# Fitting an antibody Fv to a DUF4314 domain-containing protein

This site on a DUF4314 domain-containing protein posed a mixed chemical problem. Tryptophan, leucine, methionine and proline offered nonpolar surface, but they lay among acidic side chains and backbone groups that need polar partners. An antibody Fv had to accommodate both across a patch of strands and loops. All structures and outcomes here were predicted by a model, and none was tested experimentally.

Target sequence, possibly one domain of the protein: MKPISKERLAHLRKQYPAGARVQLLWMDDMQAPPTGTKGTVWGVDDTGSIMVQWDNGSSLNVVYGIDSCKVIDEKSREEA

Starting Fv: VH: QVQLVQSGAEVKKPGASVKVSCKASGYTFTDRYIHWVRQAPGQGLEYMGWIKPKSGTTNYAQKFQGRVTMTRDTSISTVYMEVRRLRSDDTAVYYCATTGKPLSVWGQGTLVTVSS VL: DIVMTQSPSSLSASVGDRVTITCRASQNIYLDLHWYQHEPGKAPKLLIYAANVLHGGVTSRFSGSGSGTDFTLTISTLQPEDFATYYCLQFYKNQITFGGGTKVDIK

H: and L: mark heavy- and light-chain residues, and target residues have no prefix. Numbering is sequential along each chain, not an antibody scheme. Each mutant was made from, and compared with, the working design, meaning the best so far.

## 1. H:Y33Q

H:Y33Q made binding less likely, by the model. In CDR-H1, the tyrosine had packed against M30 and hydrogen-bonded to its backbone. The mutant could not be placed with confidence, so its contacts were unknown. Glutamine can form hydrogen bonds too, which suggested that the ring's shape or reach mattered.

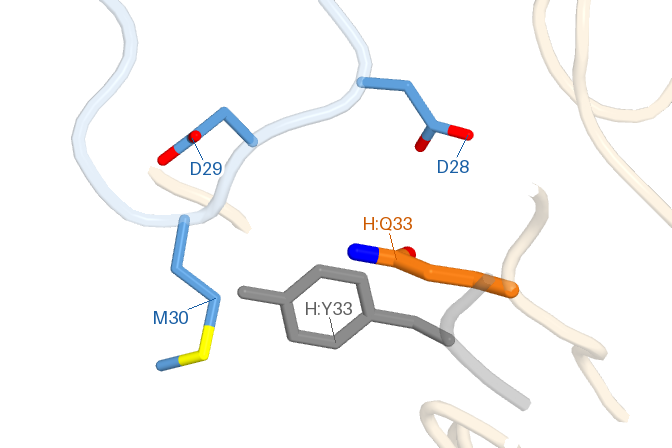
H:Y33Q near D28, D29 and M30, with the old side chain gray, the new one orange and target residues blue. These views use one predicted model apiece and draw its polar contacts as dashes; the discussion ignores those that don't recur across predictions.

## 2. H:P102R

The model also judged H:P102R less likely to bind. This CDR-H3 proline had rested against W26, and the arginine mutant yielded no reliable pose. Exchanging a compact, rigid ring for a long, charged chain may have cost both packing and loop shape.

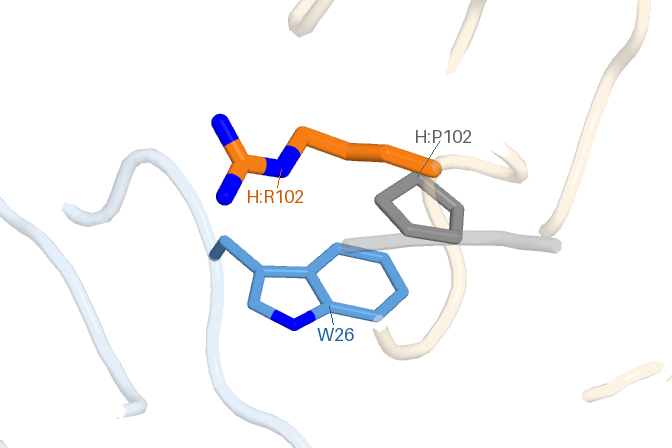
H:P102R beside W26.

## 3. H:G100I

With H:G100I, the predicted likelihood of binding rose. The CDR-H3 glycine had made a backbone hydrogen bond to W26, whereas isoleucine only grazed W26 and I66. Elsewhere, L:F91 lost its packing on M30, but H:R32 gained a salt bridge to D28, packed against I66 and hydrogen-bonded to the I66 backbone. The benefit was probably indirect, perhaps from a stiffer loop repositioning its neighbors. The replacement was kept.

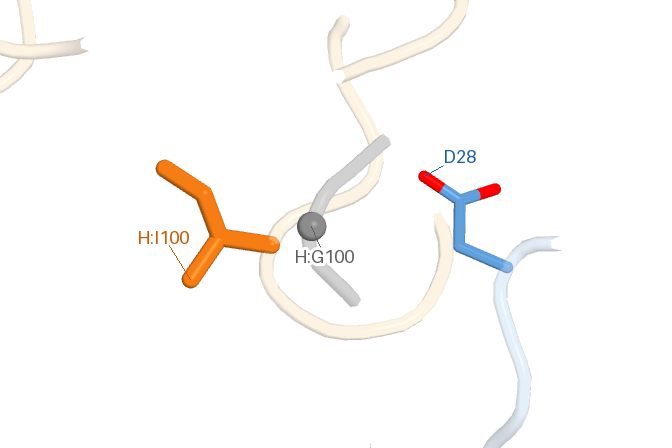
H:G100I with D28.

## 4. L:Y30M

L:Y30M was more likely to bind, by the model, and joined the working design. In CDR-L1, tyrosine had packed on P34, while methionine covered both P34 and G36. A flexible, nonpolar chain may have followed this surface better than a flat ring. L:F91 regained M30, although the hydrogen bonds from H:R32 to the I66 backbone and from H:K101 to S68 disappeared.

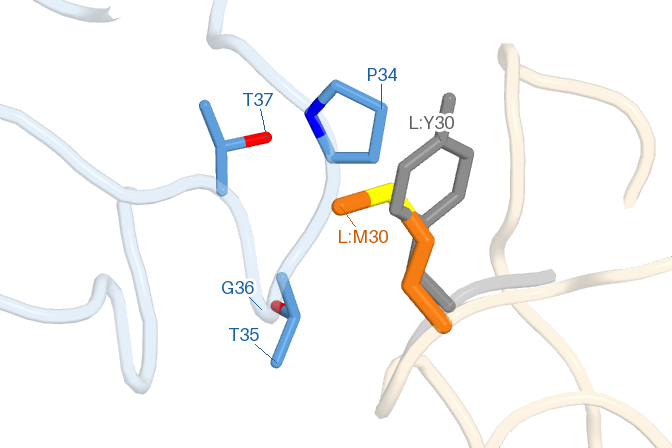
L:Y30M beside P34, T35, G36 and T37.

## 5. L:M30N

Binding became far less likely in the model with L:M30N. Methionine's packing on P34 and G36 gave way to glancing contact along P34 to T37, and L:Y49 lost its packing on W26. Asparagine was probably too short and polar to cover the patch.

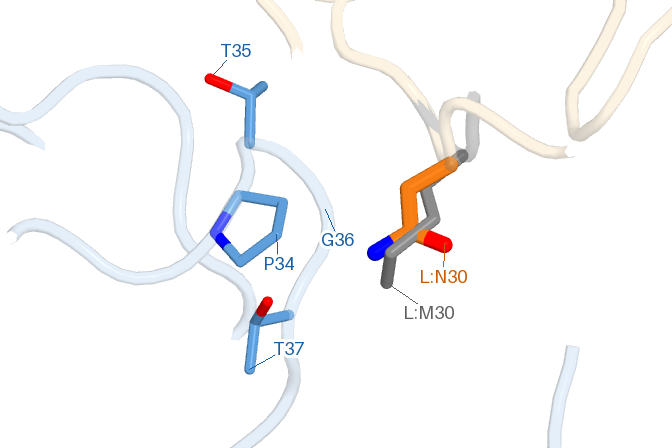
L:M30N along the stretch from P34 to T37.

## 6. H:R32K/H:K101A

The model rated H:R32K/H:K101A less likely to bind. Arginine had formed a salt bridge with D28 and packed on I66. Lysine kept the charge but only packed against D28, while hydrogen-bonding to the I66 backbone. At H:101, faint contact with W26, I66 and S68 shrank to W26 alone.

H:Y33 gained a backbone hydrogen bond to D28, but L:L31 lost Q23 and L:Y49 lost W26. The missing salt bridge was a plausible cause, though the replacements were not tested separately.

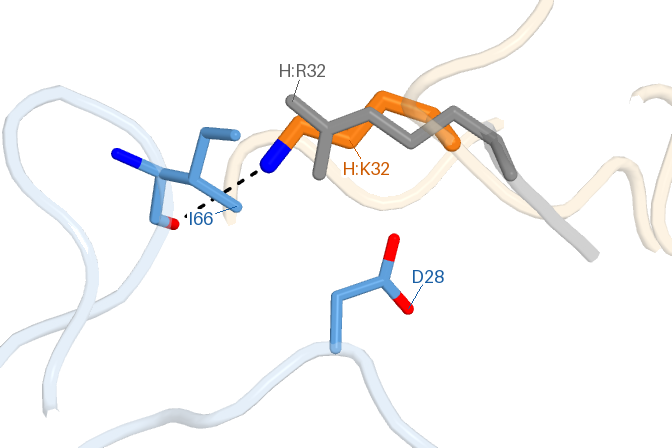
H:R32K with D28 and I66.

## 7. H:T99S/L:D32G/L:F91W

H:T99S/L:D32G/L:F91W came out more likely to bind, by the model. In CDR-H3, serine gave up threonine's packing on W26 but kept the backbone hydrogen bond to W26 and the hydrogen bond to D28. In CDR-L1, aspartate had packed on T35, which glycine scarcely reached. In CDR-L3, tryptophan lay against W26 and M30, as phenylalanine had.

The larger ring may have covered these nonpolar partners better, with the smaller residues making room, but no replacement could be credited alone. All three were carried forward.

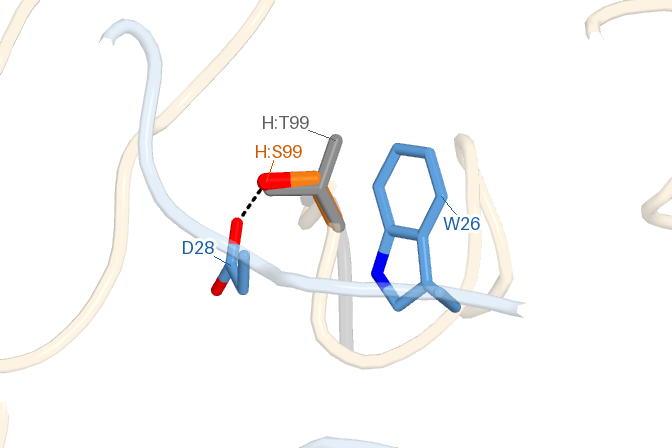
H:T99S beside W26 and D28.

## 8. L:L31R/L:G32L

L:L31R/L:G32L sharply lowered the predicted likelihood of binding. L:L31 had packed on Q23, T35 and G36, with a backbone-to-backbone hydrogen bond to T35, which L:G32 only brushed. The model found no trustworthy arrangement for the mutant. Added charge or bulk may have disrupted the close approach of CDR-L1.

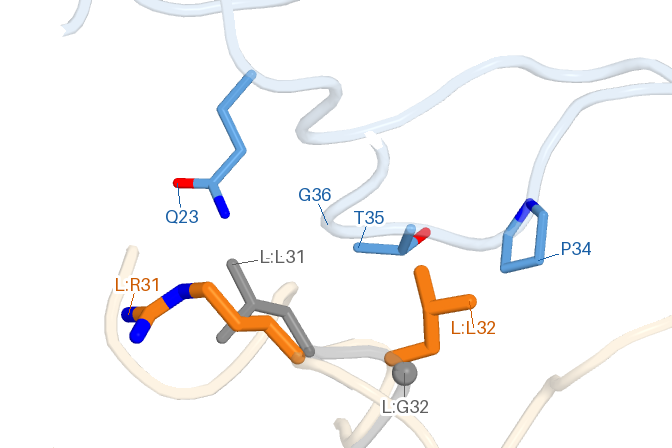
L:L31R/L:G32L laid onto the earlier design's pose, near Q23, P34, T35 and G36.

## 9. H:Y27F/L:N52D

The model found H:Y27F/L:N52D more likely to bind, and both replacements were retained. Neither position, in CDR-H1 and CDR-L2 respectively, touched the target consistently before or after. L:H34 gained packing on W26, but the contacts did not explain how these replacements helped.

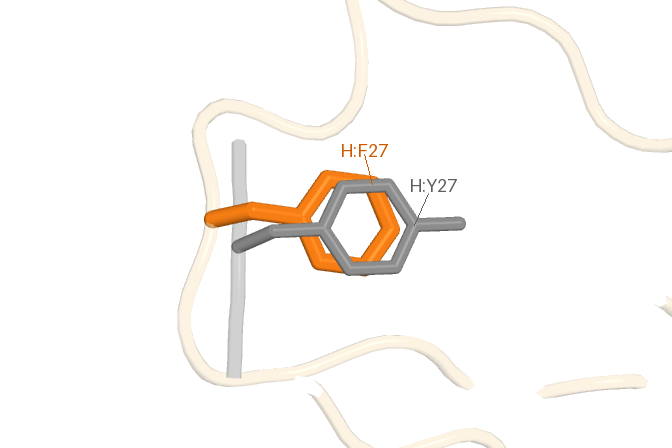
H:Y27F, with no target residue close enough to be drawn.

## 10. H:S99W

H:S99W left the Fv far less likely to bind, by the model. Tryptophan kept the backbone hydrogen bond to W26 and packed on W26, D28 and M30, but serine's hydrogen bond to D28 was gone. H:K101 also lost its hydrogen bond to the I66 backbone, and L:Y49 its packing on W26. The ring apparently crowded its neighbors while depriving an acidic group of a polar partner.

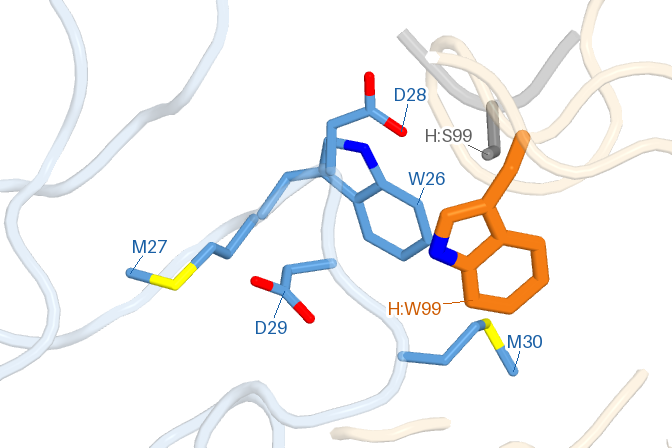
H:S99W among W26, M27, D28, D29 and M30.

## 11. L:M30H

Predicted binding was less likely with L:M30H. Histidine lost methionine's packing on P34 and G36 and made only light contact with T35. Like asparagine, it seemed too polar or too short for this surface.

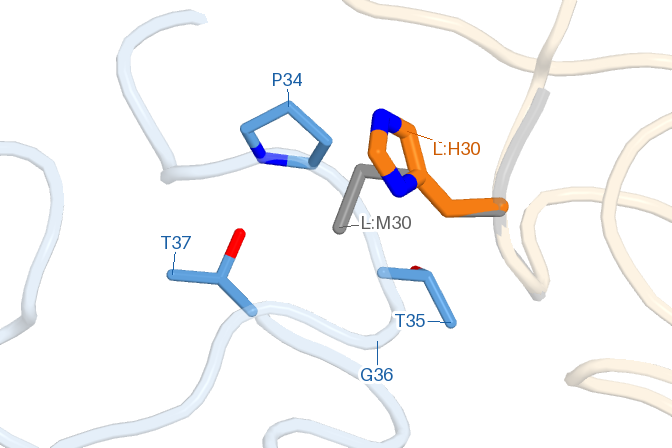
L:M30H near P34, T35, G36 and T37.

## 12. H:Y33W/H:K101Y/L:Y92I

For H:Y33W/H:K101Y/L:Y92I, the modelled likelihood of binding fell steeply. H:Y33 had packed on D28, D29 and M30 and hydrogen-bonded to the M30 backbone, whereas tryptophan kept only the packing on D29 and M30. H:K101 had packed on W26 and hydrogen-bonded to the I66 backbone, but tyrosine merely skimmed W26. Isoleucine at L:92 still packed on P34.

L:H34 also lost W26, and L:K93 lost P34. The heavy-chain replacements were the likelier causes, since each gave up a hydrogen bond, but neither was isolated.

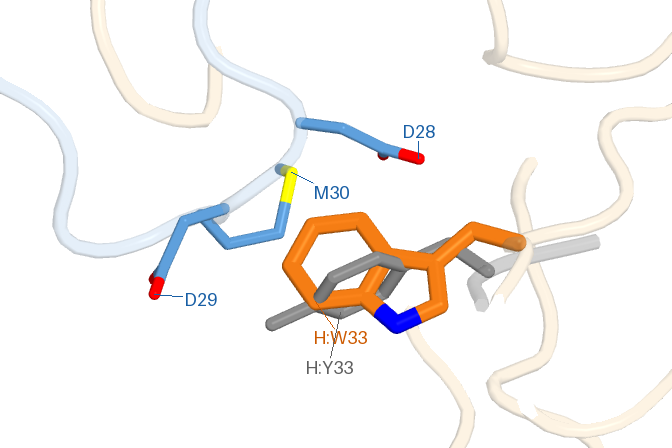
H:Y33W beside D28, D29 and M30.

## 13. H:Y33V/H:S99F/H:P102V

By the model, H:Y33V/H:S99F/H:P102V was much less likely to bind. Of tyrosine's contacts, valine at H:33 retained only the packing on M30. Phenylalanine packed on W26 but lost serine's hydrogen bonds to W26 and D28, while valine at H:102 preserved proline's contact with W26. H:K101 lost both W26 and I66, and L:Y49 lost W26. Together, these nonpolar replacements appeared unable to make up for the polar contacts they removed.

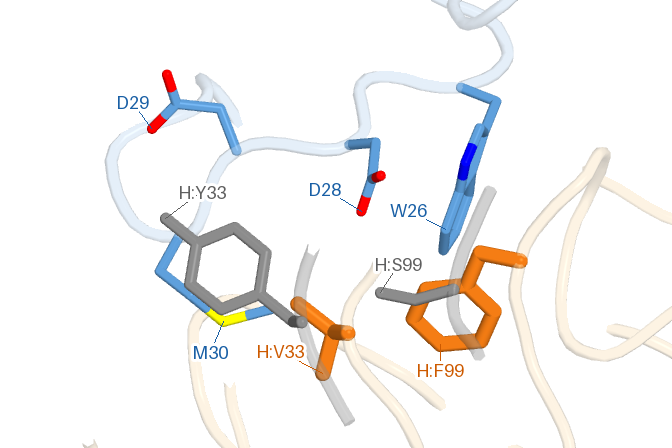
H:Y33V/H:S99F with W26, D28, D29 and M30.

## 14. L:Y92F

L:Y92F was about as likely to bind as the working design, by the model, and was not adopted. Both rings packed on P34 from CDR-L3, suggesting that the tyrosine hydroxyl contributed little.

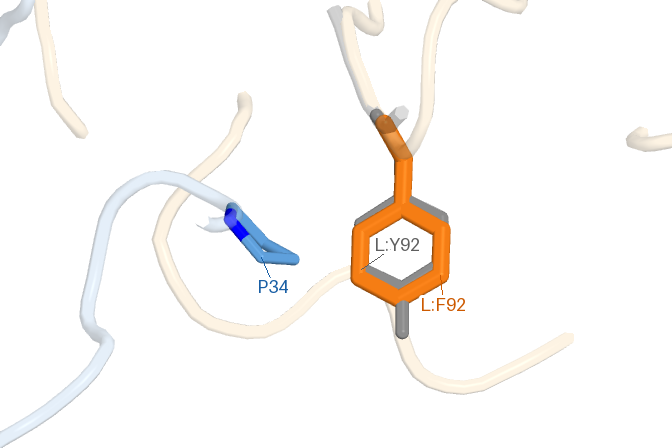
L:Y92F against P34.

## 15. H:W50Y/H:S99F/H:K101D

The model made H:W50Y/H:S99F/H:K101D far less likely to bind. Tyrosine in CDR-H2 packed on M30, as tryptophan had. Phenylalanine packed on W26 and kept the backbone hydrogen bond to it, but lost serine's bond to D28. Aspartate retained lysine's contact with W26 but not its hydrogen bond to I66.

H:T28 gained a hydrogen bond to the M1 backbone, while the H:R32 salt bridge to D28 and the H:P102 packing on W26 vanished. Bulk at H:99 and negative charge near an acidic surface could both have contributed.

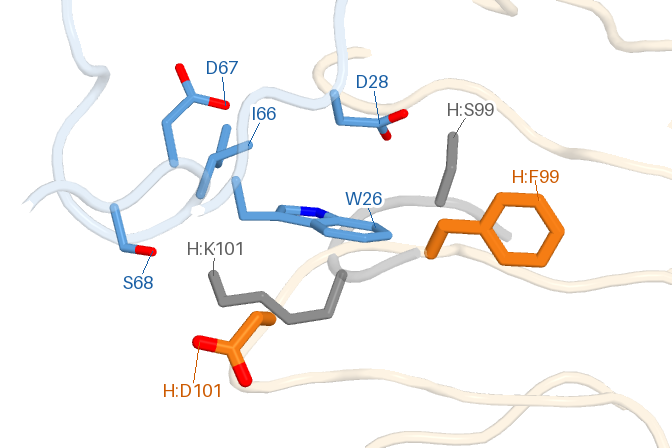
H:S99F/H:K101D near W26, D28, I66, D67 and S68.

## What the predictions favored

The best design was mutant 9, carrying H:Y27F/H:T99S/H:G100I/L:Y30M/L:D32G/L:N52D/L:F91W. By the model, it was far more likely to bind than the starting Fv, and its interface was predicted with confidence.

Final Fv: VH: QVQLVQSGAEVKKPGASVKVSCKASGFTFTDRYIHWVRQAPGQGLEYMGWIKPKSGTTNYAQKFQGRVTMTRDTSISTVYMEVRRLRSDDTAVYYCATSIKPLSVWGQGTLVTVSS VL: DIVMTQSPSSLSASVGDRVTITCRASQNIMLGLHWYQHEPGKAPKLLIYAADVLHGGVTSRFSGSGSGTDFTLTISTLQPEDFATYYCLQWYKNQITFGGGTKVDIK

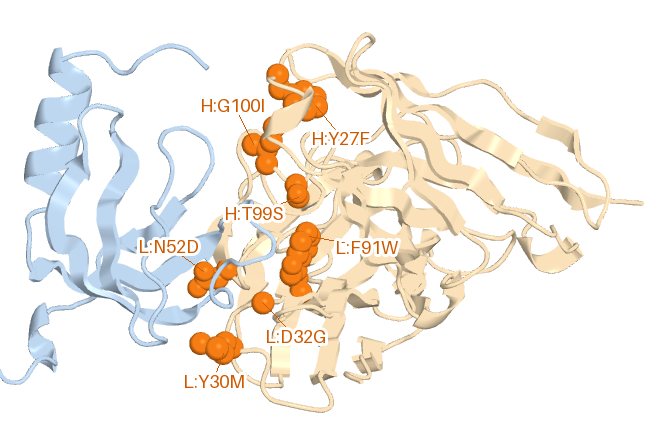
The final complex, with the target pale blue, the binder pale orange and side chains that differ from the start as orange spheres.

The predictions favored enclosing W26 with rings and aliphatic chains, supplied by H:K101, H:P102, L:H34, L:Y49 and L:W91. H:I100 also formed a backbone hydrogen bond to W26 in the final model. Aromatics at H:33, H:50 and L:91 covered M30, with tyrosine at H:33 also reaching its backbone.

Beside this packing, the model favored polar partners: a small hydroxyl side chain at H:99 and arginine at H:32 for D28, and lysine at H:101 for the I66 backbone. The evidence for the arginine and lysine came only from combined replacements.

Along P34 to G36, it favored flexible, nonpolar methionine at L:30, with L:L31 close to the target backbone and either tyrosine or phenylalanine at L:92. L:Y49, L:A50 and L:V53 covered L25 but were never varied.

The predictions argued against large aromatics at H:99, asparagine or histidine at L:30, glutamine at H:33, arginine at H:102, and the pairing of arginine and leucine at L:31 and L:32. Extra packing was generally disfavored when it came at the cost of the polar contacts to D28.